The target is a DUF1795 domain-containing protein from Sphingomonas. Its binding site is a sheet of strands bearing both hydrophobic and polar side chains, bordered by a helix and several loops.

Target sequence: MTQVQGMTMACPDGWLDKSMLVLSAAMPGASRVSPNFVVTRELMPEDLRALAEDALDAFVERQIAQMQTTLPGPVSIARRQAADASALPELRIDWTADSIPLTQWIGYNQASDGTVVIATGTAGRTDFAAVEPVFHAMLRSFRMA

The starting binder, a three-helix minibinder of 63 residues: HKGELSRRAEKMVRELAEKMVKAPPEEHMRVFHQGVAELVDEFPGVSKHIIALLLQVMFVLHP

Predicted starting complex, target first:
Amino acid sequence: MTQVQGMTMACPDGWLDKSMLVLSAAMPGASRVSPNFVVTRELMPEDLRALAEDALDAFVERQIAQMQTTLPGPVSIARRQAADASALPELRIDWTADSIPLTQWIGYNQASDGTVVIATGTAGRTDFAAVEPVFHAMLRSFRMA
Amino acid sequence: HKGELSRRAEKMVRELAEKMVKAPPEEHMRVFHQGVAELVDEFPGVSKHIIALLLQVMFVLHP
Repeated sequence: MTQVQGMTMACPDGWLDKSMLVLSAAMPGASRVSPNFVVTRELMPEDLRALAEDALDAFVERQIAQMQTTLPGPVSIARRQAADASALPELRIDWTADSIPLTQWIGYNQASDGTVVIATGTAGRTDFAAVEPVFHAMLRSFRMA
Repeated sequence: HKGELSRRAEKMVRELAEKMVKAPPEEHMRVFHQGVAELVDEFPGVSKHIIALLLQVMFVLHP
């Protein structure tokens, strides 16, 4: 198991944390797309925090609406939630970035500090099924404090 | 409901892809930083995660 380099840094008052973790496969798939895994964090919007246990679900719905209005061309979005009510929201997205058909798997988790952690695995559409188990393993290995 | 926002995003994604393909390797980081700045300025009300989705064109095209 290769560890992602553990780094910590102070974010001064008046600065915005725009950090993201990006890991890419060294070899492209058959579709000539290099699979990648991206983790981002952002604040739960203030108006959604009042929803308590429903906040994450509302956040995901807002994300879906924003994807549909912002991403170029047709976007197919499938929302999945495991049968277990404690399972976290996931999306499967198909869209085309400048003639390159992509499939993305997105998982959402609200951290104890109130931020939303968003993990996205991306692969070429024809490669995605073969790579998807790797994305699930990467997410299972992901740790926050 | 695909409207002006989506059309602007499509144009910018295409332009970023073209810049990245044409740029010599030593300029790839500069083109990337410029693309990030342009997308953030153009879409100020859009989630950081959505901006990252638009940037995927630069990740997947750059070996």

All structures and binding changes here are computed predictions, not measurements. Each mutant is made from the best design so far, called the parent, and compared with it.

Which tag fits the binder swap Ile50 to Asn: better, worse or tie?

Prediction: Worse. In the parent, Ile50 on helix 3 rests against Gln66, Met67 and Thr70 of the target's helix. With Asn, the binder cannot be placed reliably, so its new contacts are unknown. A polar amide probably suits this patch less than a branched hydrocarbon does. Ile50 stays.

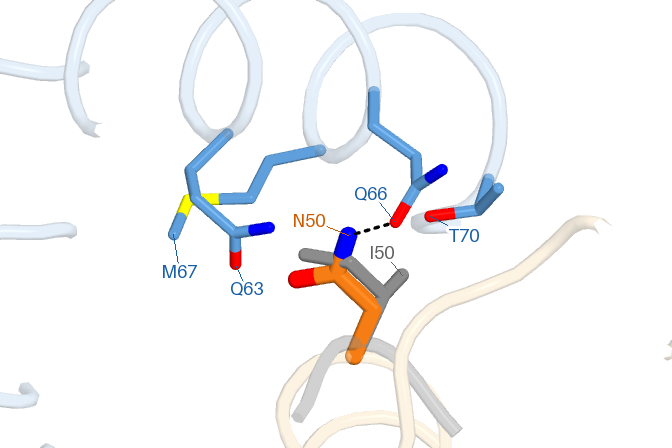
Ile50 to Asn, with the old side chain gray, the new one orange, and target residues Gln63, Gln66, Met67 and Thr70 blue. Each close-up shows one of several predicted models, with close polar atoms joined by dashes; some don't hold up in repeat predictions, and the text doesn't count them.

Is swapping His49 to Gly together with Gln56 to Tyr bad news for binding?

Prediction: No, it's good news, and this mutant becomes the parent. Both positions lie on helix 3. His49 packs against target Ile106 and Ile118 and hydrogen-bonds to Thr120, whereas Gly only grazes the sheet. Position 56 trades a hydrogen bond to target Asn36 and contact with Thr122 for packing against Trp95, Ala97 and Leu102. Elsewhere, binder Phe32 and Ile51 reach target Val22 and Met20, and binder Asp41 forms a salt bridge with Lys18. Gly may let the helix settle closer while Tyr covers hydrophobic surface, but their contributions cannot be separated.

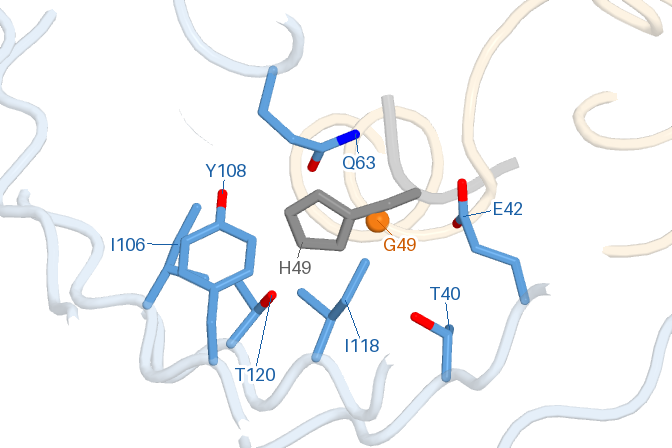
His49 to Gly, near target Thr40, Glu42, Ile106, Ile118 and Thr120.

Up, down or flat: binding after Leu53 to Tyr?

Prediction: Sharply down, so the parent stands. Leu53 on helix 3 nestles among target Met67, Ile93, Gln104 and Ile106. The mutant has no trustworthy bound arrangement, possibly because that space cannot take a long ring with a polar tip.

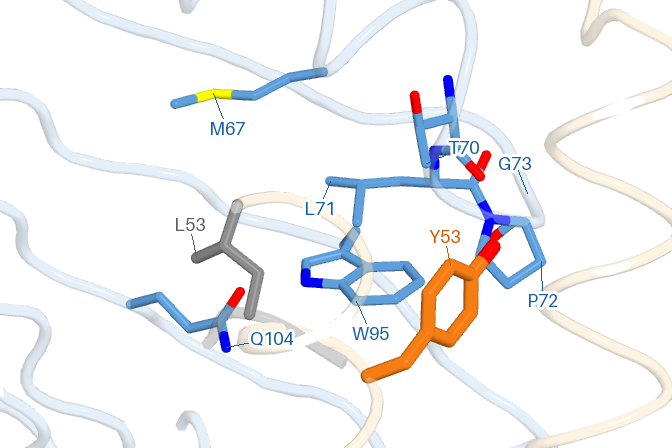
Leu53 to Tyr, laid onto the parent's pose, near target Met67, Leu71, Trp95 and Gln104.

Would you estimate that Leu61 to Ile improves, impairs or maintains binding?

Prediction: Likely improves, and the swap is carried forward. Near the end of helix 3, either residue lies against target Pro28 and Arg32 and shares a backbone hydrogen bond with Arg32. These unchanged contacts do not explain the gain.

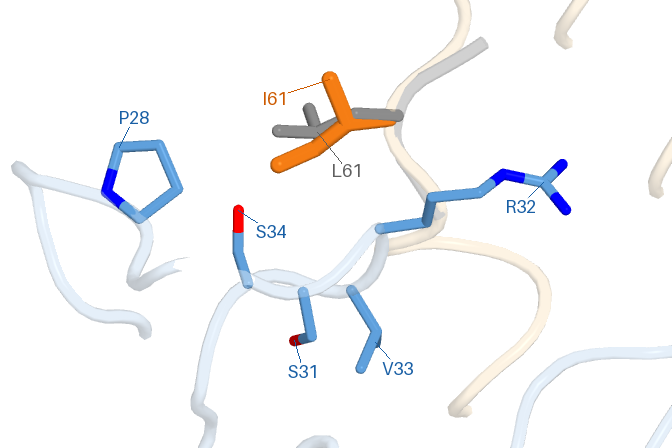
Leu61 to Ile, beside target Pro28, Arg32 and Val33.

True or false: relative to the parent, Lys48 to Glu plus Tyr56 to Ile would favor binding?

Prediction: False; the pair would strongly disfavor it and is dropped. Lys48, at the start of helix 3, hydrogen-bonds to the backbone of target Asp17, Ser19 and Arg41. Glu cannot donate such bonds and instead pairs with target Lys18, which loses its salt bridge to binder Asp41. Ile56 keeps target Leu102 and meets Thr122, but gives up Trp95 and Ala97. Either swap, or both, could be responsible.

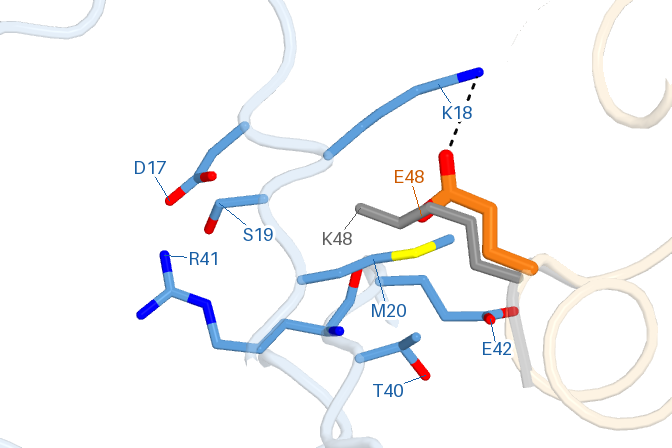
Lys48 to Glu, with target Asp17, Lys18, Ser19, Arg41 and Glu42.

How would you tag Lys48 to Leu: better, worse or tie?

Prediction: Worse, by a wide margin, and Lys48 is retained. No dependable placement emerges for the mutant. This swap isolates position 48, and since Leu, like Glu, has no side-chain donor for the target's backbone carbonyls, it suggests that the lysine's amino group matters.

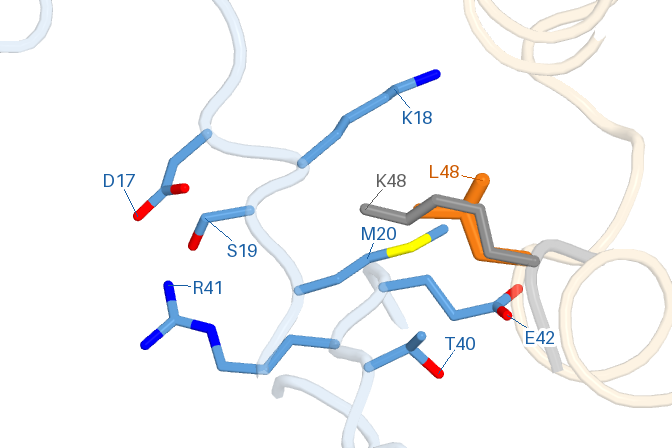
Lys48 to Leu, among target Asp17, Ser19, Thr40 and Arg41.

May I ask whether Ser47 to Thr is bad news for binding?

Prediction: Yes, it's bad news. Ser47, in the loop before helix 3, hydrogen-bonds to target Glu42 and Gln63, and through its backbone to Gln66. Thr presses against Glu42 and Gln63 but keeps only the bond to Gln63. Its extra methyl group may disturb a closely fitted polar network. The parent keeps Ser47.

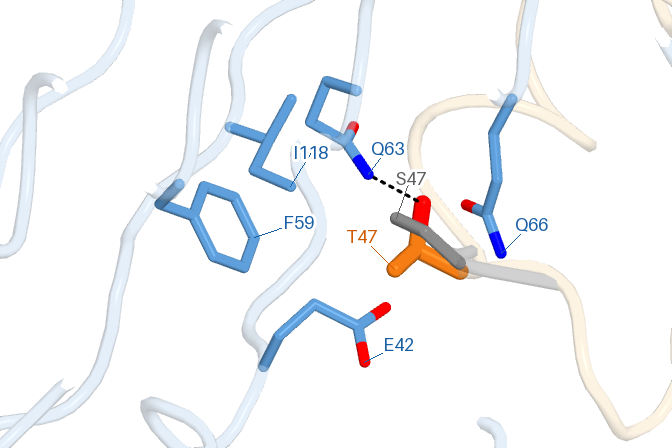
Ser47 to Thr, next to target Glu42, Gln63 and Gln66.

Is binding up, down or flat after Gly45 to Asn?

Prediction: Flat, so Gly45 remains. This loop position hydrogen-bonds to target Gln66 through its backbone, which Asn also does. The added side chain finds no partner on the target.

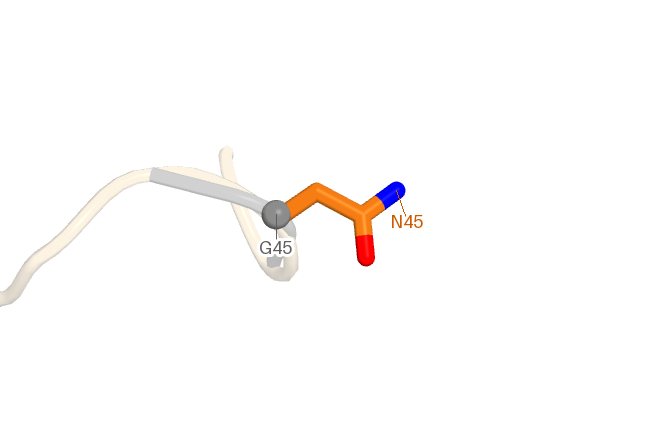
Gly45 to Asn, with no target residue near enough to draw.

Do you expect Lys2 to Leu to improve, impair or maintain binding?

Prediction: Likely maintains. At the start of helix 1, Lys2 has no consistent contact in this parent, and Leu merely brushes target Leu71 and Gly73. Little is lost or gained, and the swap is not kept.

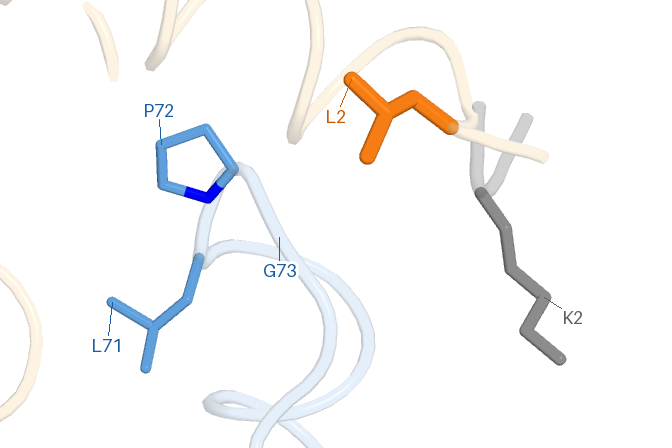
Lys2 to Leu, with the parent laid onto the new pose, near target Leu71, Pro72 and Gly73.

True or false: Ser6 to Leu with Ile61 to Tyr would favor binding?

Prediction: False; binding would be much weaker, and neither swap is kept. On helix 1, Leu6 packs against target Pro72, which Ser only skims. Tyr61 adds a hydrogen bond to target Ser34 but stops packing against Arg32. Meanwhile, binder Glu10, Ala52 and Leu54 lose contact with target Pro72, Thr120 and Leu71, respectively. The added bulk may unseat the binder, though neither swap can be singled out.

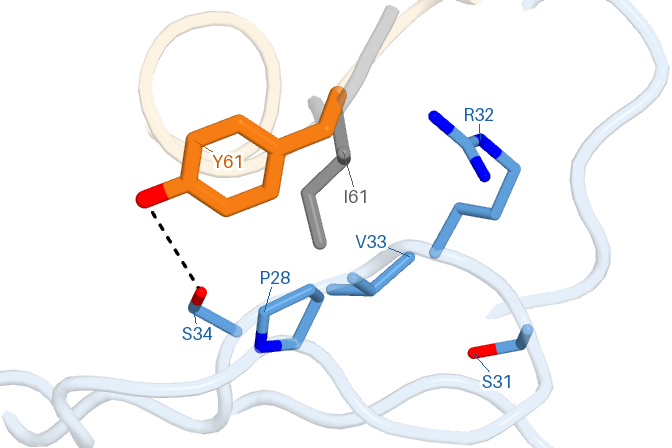
Ile61 to Tyr, beside target Pro28, Arg32 and Ser34.

Better, worse or tie: which describes Leu5 to His?

Prediction: Worse, so Leu5 stays. This helix 1 leucine leans on target Thr70, while His makes only glancing contact with Thr69 and Thr70. Binder Lys2 gains hydrogen bonds to the target's backbone, but binder Ala52 leaves Thr120. The more polar ring probably fits against Thr70 less well than Leu does.

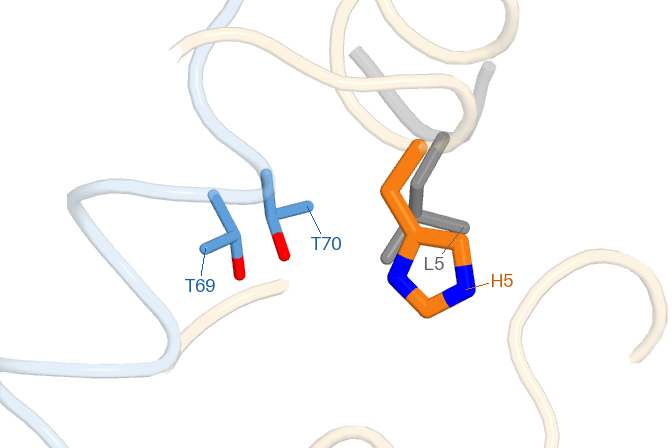
Leu5 to His, facing target Thr69 and Thr70.

Would Leu54 to Tyr be bad news for binding?

Prediction: No, it's very good news, and this mutant is the new parent. Leu54 on helix 3 contacts target Leu71, whereas Tyr spans Leu71, Pro72 and Trp95. Aromatic rings pack well against proline and tryptophan, which may explain the large gain. The binder also shifts, bringing Met29, Phe32 and His33 of helix 2 against target Val22, Met20 and Ser19, while binder Asp41 loses its salt bridge. Some of the benefit may come from this new seating.

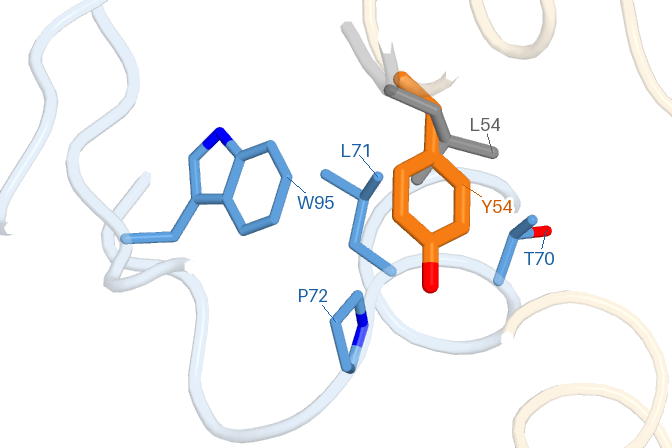
Leu54 to Tyr, with target Thr70, Leu71, Pro72 and Trp95.

Up, down or flat: where does Leu53 to Pro take binding?

Prediction: Up, and Pro53 joins the parent. In the shifted arrangement, Leu53 touches target Gln104 and Thr120, while Pro sits against Val38 and Thr120. Proline usually strains a helix, so this is no general recipe. Taken with the Tyr result, it suggests that a compact side chain suits this spot, although Tyr was tried before the shift.

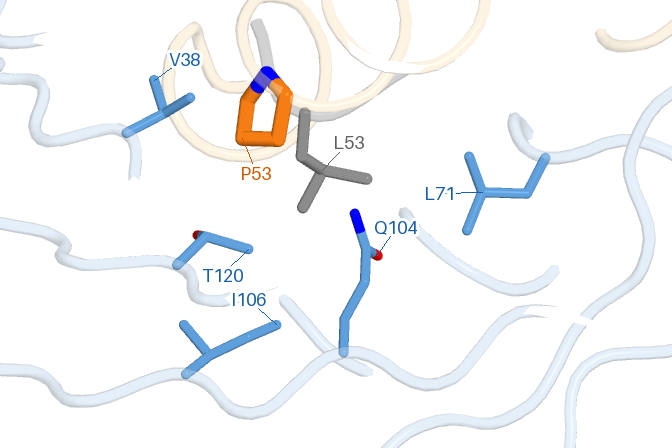
Leu53 to Pro, near target Val38, Gln104 and Thr120.

What is your estimate for Lys2 to Arg plus Ala9 to Leu: does the pair improve, impair or maintain binding?

Prediction: Likely maintains, leaving the parent unchanged. Lys2 now hydrogen-bonds to the backbone of target Gln68 and Gly73, and Arg exchanges those bonds for packing against Pro72. Further along helix 1, Leu9 meets target Thr70 more fully than Ala does, but binder Leu5 loses its contact there. The gains and losses may cancel.

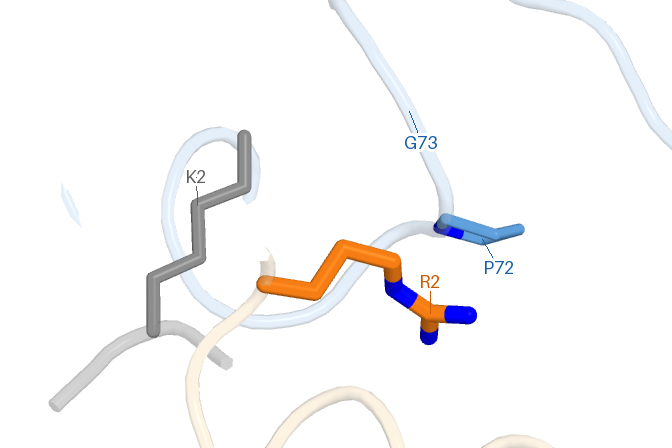
Lys2 to Arg, with the parent laid onto the new pose, beside target Pro72 and Gly73.

True or false: compared with the parent, Asp41 to Glu would favor binding?

Prediction: False; binding would be essentially unaffected. This helix 2 position no longer holds a stable contact with the target, and lengthening the acidic side chain does not restore one. Asp41 stays.

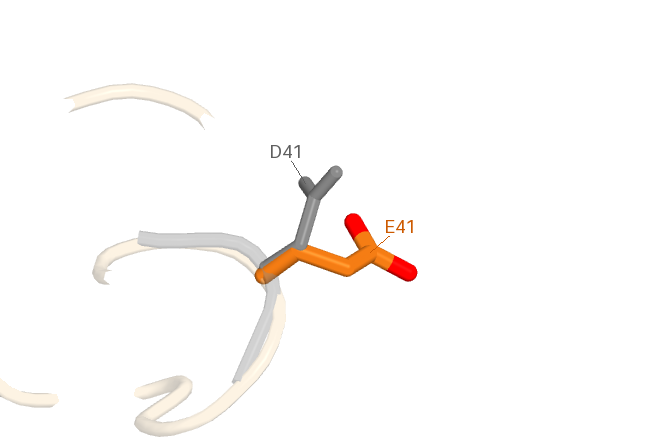
Asp41 to Glu, with no target residue close enough to show.

Which tag does Val46 to Ile earn: better, worse or tie?

Prediction: Tie, and Val46 is retained. Both branched side chains reach from the binder's loop to target Thr70. Binder Glu10 gains contact with target Pro72 while binder Leu5 parts from Thr70, so the extra carbon seems only to redistribute the packing.

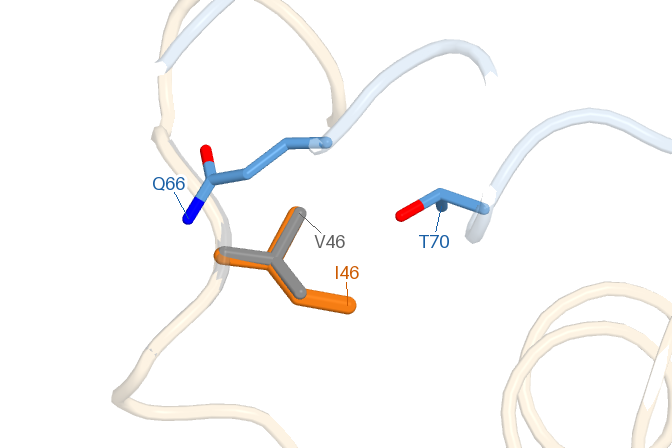
Val46 to Ile, next to target Gln66 and Thr70.

Might Tyr54 to Trp be bad news for binding?

Prediction: No, neither good nor bad. Trp covers target Leu71, Pro72 and Trp95 as Tyr does, and also reaches Thr70. An aromatic face appears to be what counts, more than the hydroxyl or a larger ring. The parent keeps Tyr54.

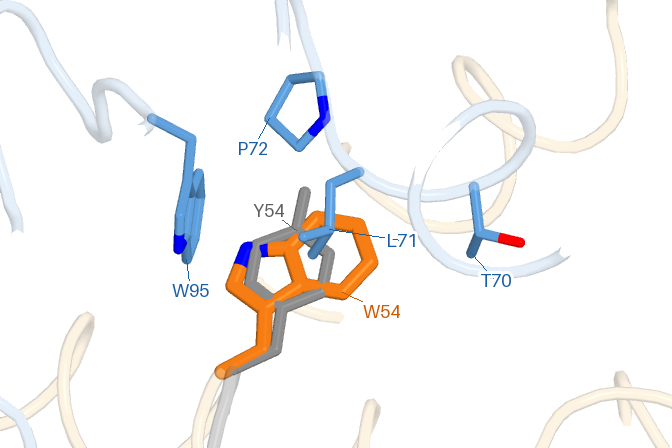
Tyr54 to Trp, among target Thr70, Leu71, Pro72 and Trp95.

After His33 to Lys, is binding up, down or flat?

Prediction: Flat, so His33 remains. From helix 2, either residue rests on target Met20. The hydrocarbon stretch of Lys can presumably stand in for the histidine ring.

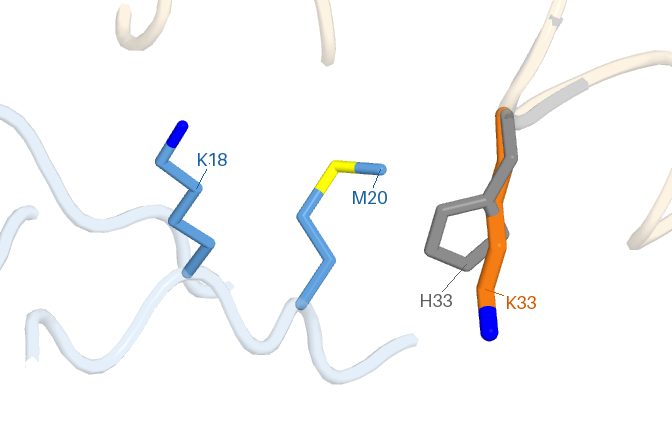
His33 to Lys, near target Lys18 and Met20.

Would you judge that Ser6 to Ala improves, impairs or maintains binding?

Prediction: Likely maintains, and the swap is not adopted. Ser6 hydrogen-bonds to the backbone of target Leu71, while Ala only skims Thr69, Thr70 and Leu71. The bond seems dispensable, perhaps because water can replace it.

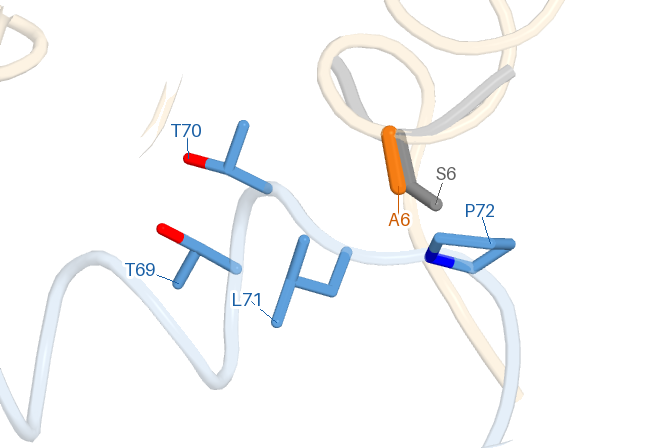
Ser6 to Ala, beside target Thr69, Thr70, Leu71 and Pro72.

The best design overall carries His49 to Gly, Leu53 to Pro, Leu54 to Tyr, Gln56 to Tyr and Leu61 to Ile, all on helix 3. It is predicted to bind far better than the start, and its interface is modelled with confidence.

Final sequence: HKGELSRRAEKMVRELAEKMVKAPPEEHMRVFHQGVAELVDEFPGVSKGIIAPYLYVMFVIHP

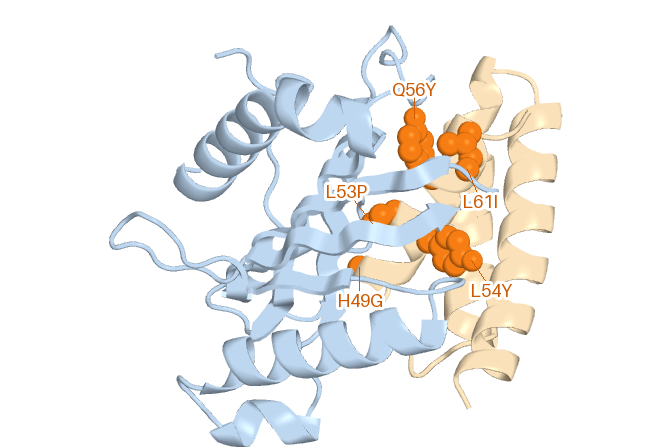
The final complex, with the target pale blue, the binder pale orange and the side chains that differ from the start as orange spheres.

Against this target, the predictions favor an interface carried by helix 3 and the loop before it. At the polar end, they prefer binder Ser47, bonded to target Glu42, Gln63 and Gln66, and binder Lys48, donating to the backbone of Arg41. Next come a hydrophobic Ile50 against the target's helix, a compact residue at 53 over target Val38 and Thr120, and an aromatic Tyr or Trp at 54 across target Leu71, Pro72 and Trp95.

They also favor Gly49 and Tyr56, supported only as a pair, and Ile over Leu at 61. In the final model, binder Tyr56 has moved onto target Val22, Ser24, Asn36 and Val38, and binder Ile61 onto Val33, Ala97 and Ile100, so contacts need rechecking as a design changes. On helix 1, Leu5 is preferred to His against target Thr70. Binder positions 2, 9, 33, 41, 45 and 46 tolerate the swaps tried, and position 6 accepts Ala.

The predictions disfavor Thr at 47, removing the amino group at 48, a polar amide at 50 and a bulky ring at 53. They also argue against combining Glu48 with Ile56, or Leu6 with Tyr61.